Designing a nanobody against a Thiothrix CaMKII association-domain protein

The target is the calcium/calmodulin-dependent protein kinase II association-domain-containing protein from Thiothrix.

Target sequence: MTSRVTTSASMQSRAPRGAVTGAYVGNTTPPPVDVDALFKRWDAALHTRSVDAVVACYSHDAVLLPTVADEPHVGHKSIADYFKHFLAGSPRGTVTERHVQVGWDMAVDMGTYSFVFADGRKVTARYTFVYRPRAGEWLITHHHSSVLPEQFCKV

Starting nanobody, numbered sequentially along its chain: QVQLQESGGGLVQAGGSLRLSCAASGYSSNFLIIGWYRQAPGKEREFVAAIFSSGITVYADSVKGRFTISRDNAKNTVYLQMNSLKPEDTAVYYCAANLLLYDDLYQYWGQGTQVTVSS

Predicted structure:
Amino acid sequence: MTSRVTTSASMQSRAPRGAVTGAYVGNTTPPPVDVDALFKRWDAALHTRSVDAVVACYSHDAVLLPTVADEPHVGHKSIADYFKHFLAGSPRGTVTERHVQVGWDMAVDMGTYSFVFADGRKVTARYTFVYRPRAGEWLITHHHSSVLPEQFCKV
Amino acid sequence: QVQLQESGGGLVQAGGSLRLSCAASGYSSNFLIIGWYRQAPGKEREFVAAIFSSGITVYADSVKGRFTISRDNAKNTVYLQMNSLKPEDTAVYYCAANLLLYDDLYQYWGQGTQVTVSS
Repeated sequence: MTSRVTTSASMQSRAPRGAVTGAYVGNTTPPPVDVDALFKRWDAALHTRSVDAVVACYSHDAVLLPTVADEPHVGHKSIADYFKHFLAGSPRGTVTERHVQVGWDMAVDMGTYSFVFADGRKVTARYTFVYRPRAGEWLITHHHSSVLPEQFCKV
Repeated sequence: QVQLQESGGGLVQAGGSLRLSCAASGYSSNFLIIGWYRQAPGKEREFVAAIFSSGITVYADSVKGRFTISRDNAKNTVYLQMNSLKPEDTAVYYCAANLLLYDDLYQYWGQGTQVTVSS
């Protein structure tokens, strides 16, 4: 018999209840992941205009695939280098379309978002954020961003 | 209405310490990031340190190891402990908070407190 409730069922079938989490007894589960809150945390970091605050949203082994770079940016130093330029425009982000998939230790947030910059420019892009738990925090382990073709062609 | 009030600034000799406080009113547990910024005369405002609602702390390279950000949720106050102060730390220090209200992100600023470090 196969079942598609694998996230919860796999957790229940893998270990006795409470054995791994030892911190409590009974039916308490970890809070569900809230990808909108995680996006807004990242957007709040953009508002600080601090590359350090933005990078803190990423795991130390995170991979960023930005729109116009030829190479992936891996780890905090490389990701910080990218955001030095992006933050110069004081971006503010808004998700315009969202699709979410949640697994045992992973959440994938995909869709489109728009940024408004201090000079009034607006950029819309397609995105994927992948989050995984790291020391009790959901951090971005993968981020892909691609501008829409019309905006890219105008550059 | 959200209000932020900095305190704790003043004059101190190099090598000394100060603790800045940022008392917040008009919000509770809906902040995402609260941080400290500074602006020296003739320079742009720069990031100093921040604390996320999760407890994650971040620091600018120039202050790492010397400054510590912390919070007291009961008093709704964020602190910046500044040790081993240098003349280049002289600036007006501002507190700023990023809050989530009805799915919108807002940023609020205090009026600033002067820190002067003499040689």

Every structure and every effect on binding described here is a computer prediction, not a measurement.

What does Ser53→Asp in the nanobody's CDR2 do? It is expected to help. Ser53 has no stable partner, whereas aspartate forms a salt bridge with target Arg41. Pairing an acid with this positive helix residue probably explains the gain, and the variant becomes the running best.

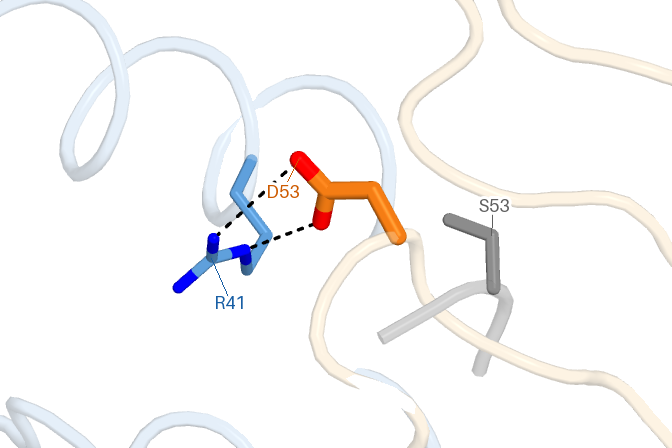
Ser53→Asp beside target Arg41, with the old side chain gray, the new one orange and the target blue. Only one of the repeated predictions is pictured each time, with dashes for its possible hydrogen bonds; a bond that most other predictions lack is treated as absent in the text.

What happens when Tyr59→Phe in CDR2 comes with Asn98→His and Asp103→Gly in CDR3? The variant is predicted to bind more tightly, and all three replacements carry forward. His98 keeps the contact with target Ala44 and also rests against and hydrogen-bonds to target His47. Position 59 still grazes target Asp52, and position 103 keeps its backbone hydrogen bond to target Lys40. The His47 contact is a plausible cause, though this trial does not isolate it.

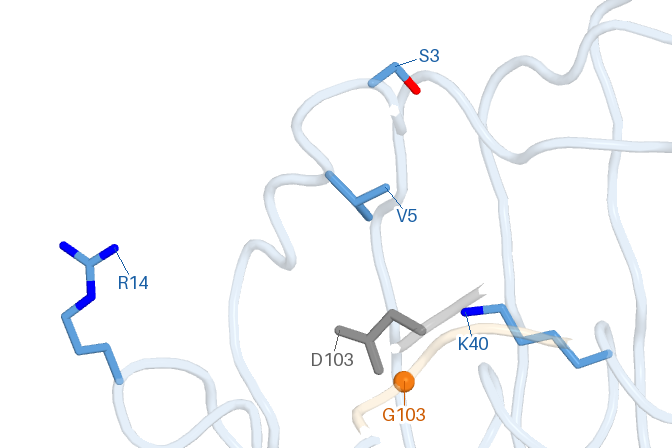
Asp103→Gly with target Ser3, Val5, Arg14 and Lys40.

How do Phe52→Gln and Phe59→His in CDR2 fare with His98→Thr in CDR3? They are predicted to be strongly deleterious, and no reliable complex emerges. In the running best, Phe52 lies across target Arg41, Ala53, Ala56 and Cys57, a largely nonpolar patch that polar glutamine may cover poorly. Threonine may also be too short to reach target His47.

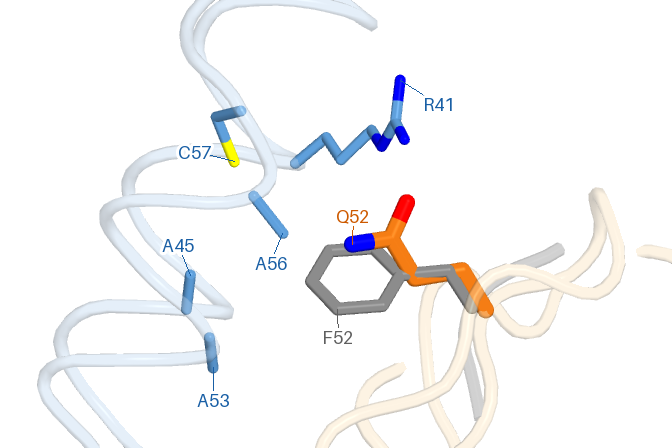
Phe52→Gln, laid onto the earlier pose, with target Arg41, Ala45, Ala53, Ala56 and Cys57.

What is the effect of Asp104→Glu in CDR3? It is predicted to be neutral and is not kept. Both acids only brush target Lys40, so the extra length appears to add nothing.

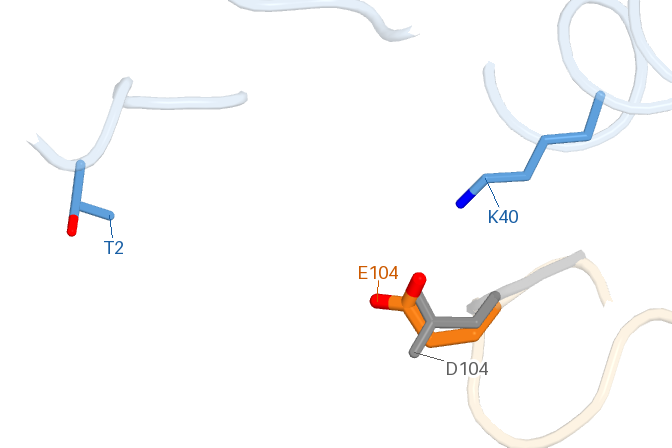
Asp104→Glu with target Thr2 and Lys40.

What about Ile56→Val in CDR2 with Gly103→Ile and Leu105→Tyr in CDR3? This is a far poorer predicted binder, with no trustworthy placement on the target, and it is dropped. Leu105 ordinarily nestles against target Asp43, Ala44 and His47, where tyrosine may be too large. Branched isoleucine could also strain the backbone that bonds to target Lys40. Ile56 only skims target Ala56, but no single replacement can be blamed or cleared.

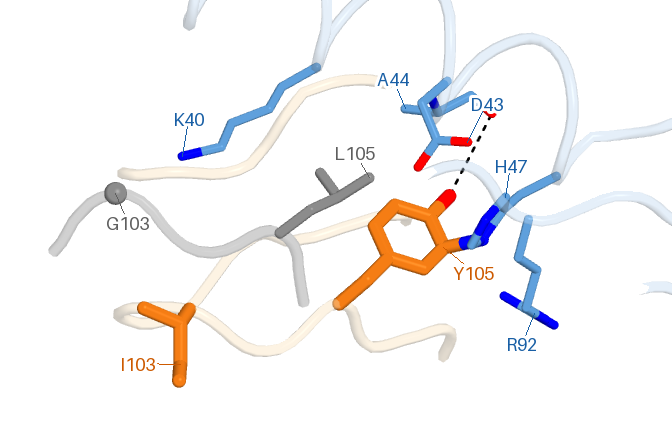
Leu105→Tyr and Gly103→Ile with target Lys40, Asp43, Ala44, His47 and Arg92.

What follows from Phe59→Tyr, which restores the starting CDR2 residue? Predicted binding is about the same, and Phe59 stays. Either ring makes only glancing contact with target Asp52, suggesting that the earlier joint gain comes from position 98, position 103 or both.

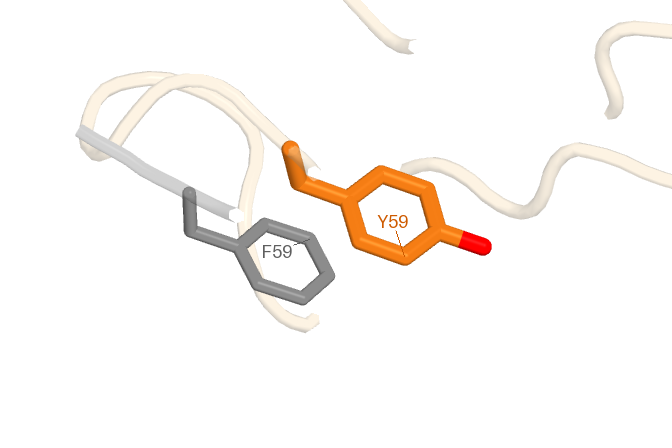
Phe59→Tyr, with no target residue close enough to draw.

How does the design respond to Ser54→Asp in CDR2 with His98→Tyr and Leu100→Gln in CDR3? The set is expected to hurt badly and is discarded. Asp54 gains a salt bridge to target Arg41 but puts a negative charge against target Glu137, where serine is uncharged. Tyr98 touches target His47 and Thr48 but lacks histidine's hydrogen bond and Ala44 contact, while Gln100 keeps target Lys40 and loses Ala37. Elsewhere, the nanobody's Tyr37 gains a hydrogen bond to the backbone of target Thr48, and its Lys64 loses a salt bridge to target Asp52. Repulsion and lost contacts seem to outweigh the gains.

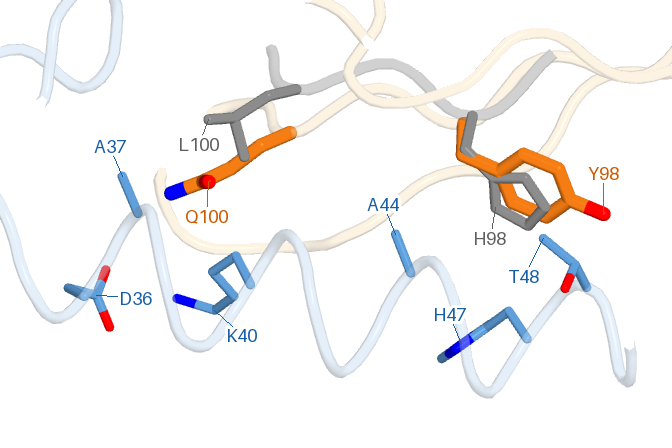
His98→Tyr and Leu100→Gln with target Asp36, Ala37, Lys40, Ala44, His47 and Thr48.

What comes of Ile33→Asp, Ile56→Trp and Asp104→Gln, in CDR1, CDR2 and CDR3 respectively? The variant is predicted to bind far more weakly, without a dependable binding geometry, so the running best stands. Ile33 sits on target Ala44 and Ala45, whose methyl groups would offer a buried acid no compensation for leaving water. Positions 56 and 104 make only light contacts beforehand, though tryptophan's bulk could add to the cost.

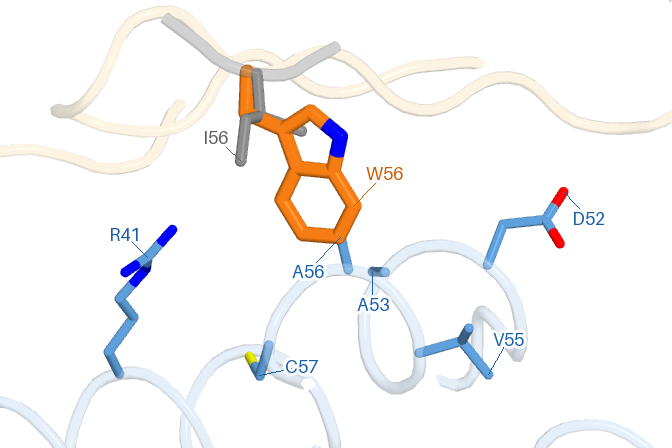
Ile56→Trp, laid onto the earlier pose, with target Arg41, Asp52, Ala53, Val55, Ala56 and Cys57.

What about Ile33→Leu in CDR1, Ile56→Arg in CDR2 and Leu100→Ile in CDR3? Together they are predicted to be beneficial, and all three enter the running best. Leu33 keeps target Ala44 and Ala45 and reaches Thr48 as well. Arg56 lies along target Ala56, which isoleucine only skims, and forms a salt bridge with target Glu137. Ile100 meets target Ala37 and Lys40 as leucine does. The nanobody's Phe52 also gains target Ala45, and its Ser54 now hydrogen-bonds to Glu137. Closer nonpolar fit and charge pairing may both contribute.

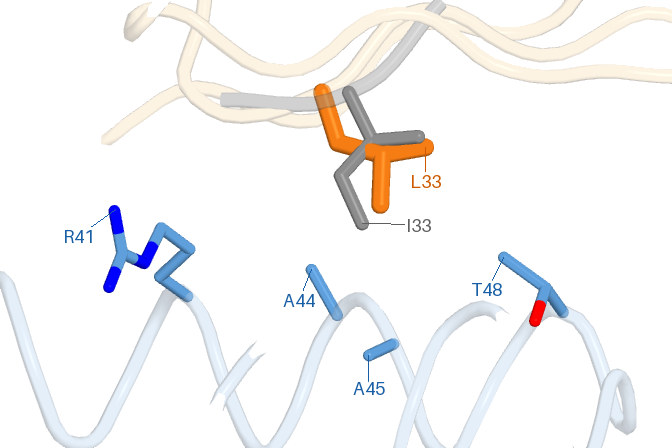
Ile33→Leu with target Arg41, Ala44, Ala45 and Thr48.

How do Leu33→Met, Arg56→Met and Ile100→Leu fare at those same positions? They give a much poorer predicted binder and are not kept. Met56 still contacts target Ala56 but, being uncharged, forfeits the Glu137 salt bridge. Met33 loses target Ala45, Leu100 loses target Ala37, and Phe52 comes away from target Ala45, Ala53 and Ala56. Since Leu100 reaches Ala37 in earlier designs, the trouble probably involves the fit of the whole combination.

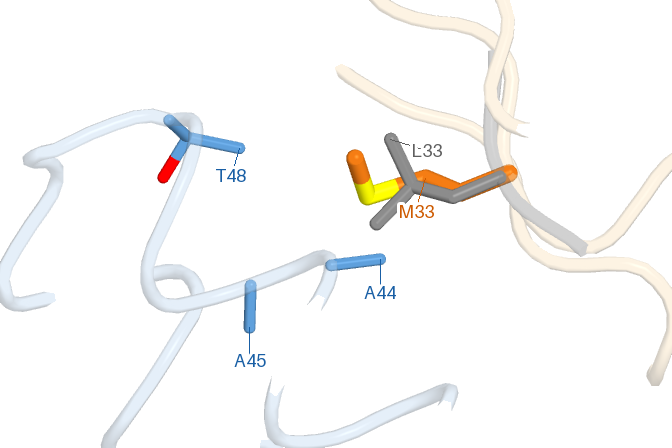
Leu33→Met, with the old binder laid onto the new pose, beside target Ala44, Ala45 and Thr48.

What do Leu32→Asn and Leu33→Tyr in CDR1 do alongside Asp104→Gly in CDR3? They are expected to hurt severely, and the complex can no longer be modelled with confidence. In the running best, Leu32 leans on target Lys40 and Leu33 fits against target Ala44, Ala45 and Thr48. Asparagine offers less nonpolar surface, tyrosine may crowd the helix, and glycine may loosen CDR3.

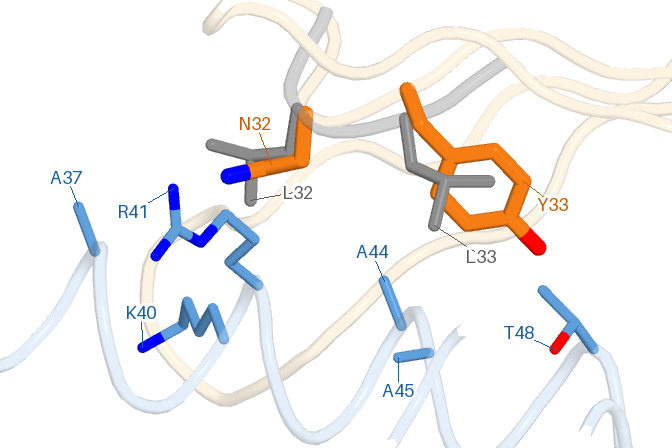
Leu33→Tyr and Leu32→Asn, laid onto the earlier pose, with target Ala37, Lys40, Arg41, Ala44, Ala45 and Thr48.

What if Leu33→Tyr comes with Leu32→Asp and His98→Met? This set is also predicted to be strongly deleterious, with no credible docked structure. Asp32 might in principle pair with target Lys40, but methionine cannot reproduce the hydrogen bond from His98 to target His47. Tyr33 is common to both losses, making it a suspect, although it is not tested alone.

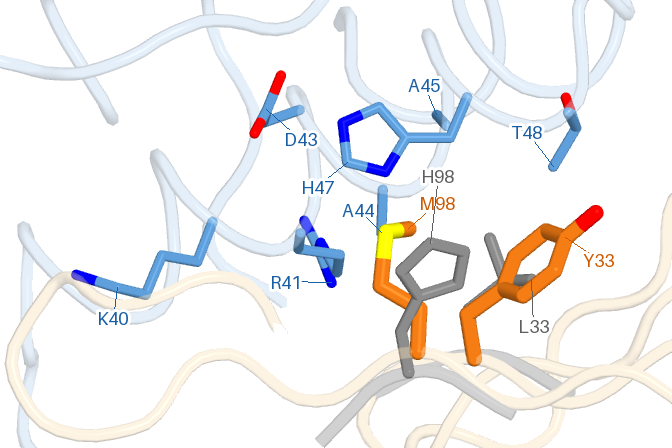
His98→Met and Leu33→Tyr, laid onto the earlier pose, with target residues including Ala44, Ala45, His47 and Thr48.

What does Ser54→Thr do in CDR2? It is expected neither to help nor to hurt, and serine stays. The nanobody shifts on the target, yet threonine likewise touches and hydrogen-bonds to target Glu137. Either small hydroxyl side chain seems to suit this acid.

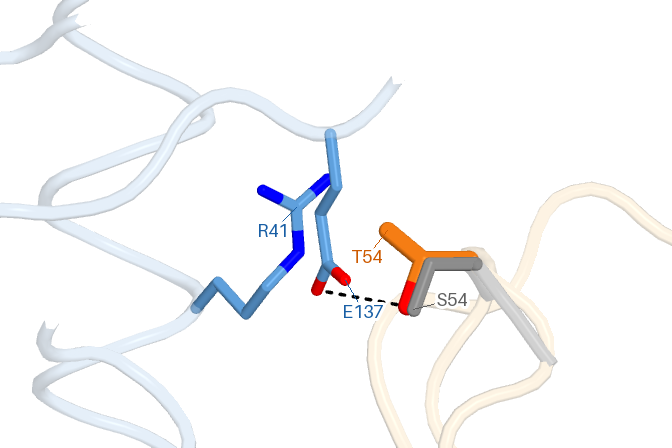
Ser54→Thr with target Arg41 and Glu137.

How does Phe59→Tyr in CDR2 combine with Asp104→Glu and Gln107→Glu in CDR3? The combination is predicted to be neutral and is not adopted. Positions 59 and 104 remain marginal contacts. Glu107 turns a hydrogen bond with target Arg92 into a salt bridge, and the nanobody's Leu32 picks up target Arg41. The contacts do not explain why no gain follows.

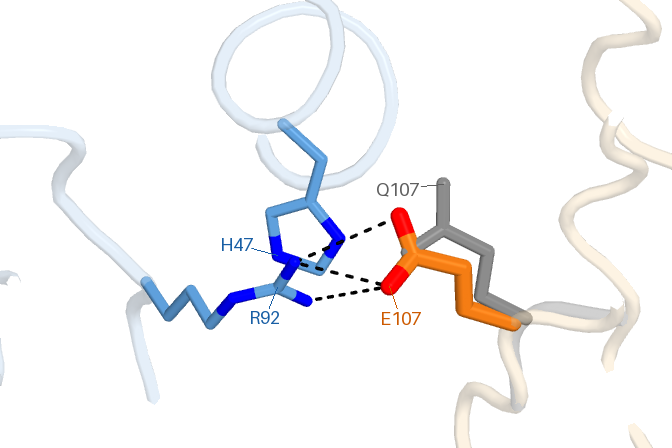
Gln107→Glu with target His47 and Arg92.

What is the effect of Gly103→Glu in CDR3? The variant is predicted to bind about as tightly, and glycine stays. The hydrogen bond to target Lys40 uses the backbone and survives the replacement. This tolerance points indirectly to His98 as the source of the earlier gain shared with Gly103.

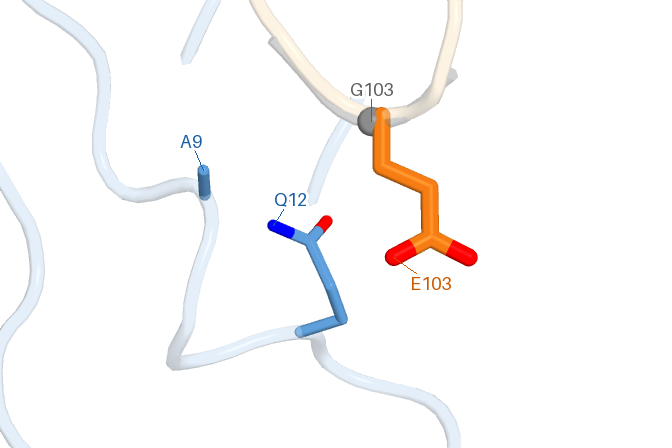
Gly103→Glu, with the old binder laid onto the new pose, beside target Ala9 and Gln12.

What happens with Leu101→Arg, Tyr106→Glu and Gln107→Glu, all in CDR3? They are predicted to be neutral, leaving the running best unchanged. Positions 101 and 106 have no lasting target contact before or after, which may explain why they accept charges. Glu107 again pairs with target Arg92 and Leu32 again reaches target Arg41, without evident benefit.

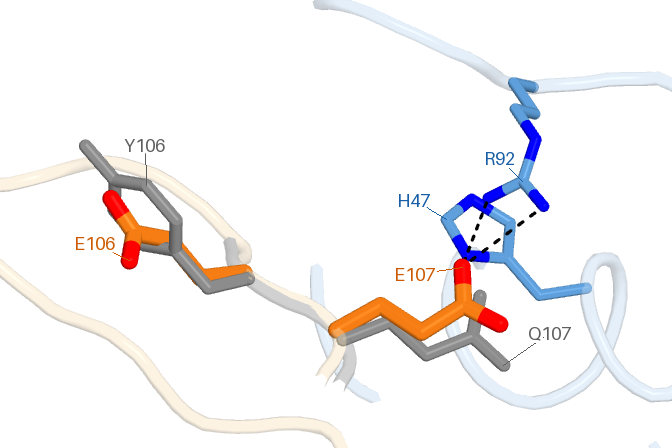
Gln107→Glu and Tyr106→Glu with target His47 and Arg92.

How does Val58→Leu in CDR2 fare with His98→Thr and Ile100→Trp in CDR3? The variant is predicted to bind much more weakly, its placement is uncertain, and it is set aside. Val58 rests on target Asp52 and Ala53, and Ile100 on target Ala37 and Lys40, so larger side chains may push the surfaces apart. Thr98 probably also gives up the hydrogen bond to target His47.

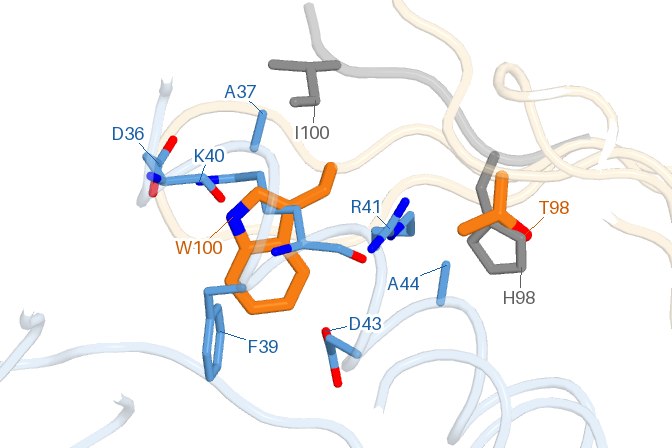
Ile100→Trp and His98→Thr, laid onto the earlier pose, with target residues including Asp36, Ala37, Lys40 and Ala44.

The best design overall carries Ile33→Leu, Ser53→Asp, Ile56→Arg, Tyr59→Phe, Asn98→His, Leu100→Ile and Asp103→Gly. It is a far better predicted binder than the start, and its interface is modelled with confidence.

Final nanobody: QVQLQESGGGLVQAGGSLRLSCAASGYSSNFLLIGWYRQAPGKEREFVAAIFDSGRTVFADSVKGRFTISRDNAKNTVYLQMNSLKPEDTAVYYCAAHLILYGDLYQYWGQGTQVTVSS

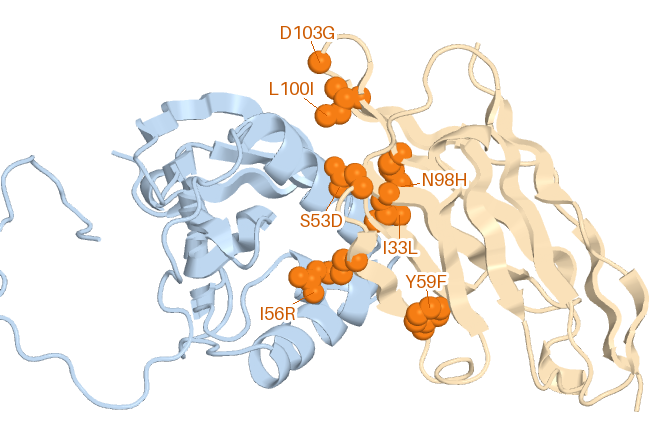
The final complex, with the target pale blue, the nanobody pale orange and side chains that differ from the start as orange spheres.

The predictions favor a binder that covers the target's alanine-rich helical surface with closely fitting nonpolar side chains. On the nanobody, these are an aromatic Phe52, Val58 and the medium-sized Leu32, Leu33, Ile100 and Leu105, supported by framework Tyr37 and Phe47 at target Thr48.

Around that core, they favor matched polar partners: His98 for target His47, and Arg56 with serine or threonine at position 54 for target Glu137. Asp53 is expected to help when introduced beside target Arg41, although that salt bridge is not among the final design's contacts. Nanobody positions 59, 101, 103, 104, 106 and 107 accept some replacements without predicted gain, even when a salt bridge forms.

The predictions argue against charge or a large ring at nanobody position 33, a polar residue at 52, an acid facing target Glu137, extra bulk at 100 or 105, and giving up His98. Each of these cautions comes from replacements made in groups, so the blame attached to any one remains an inference.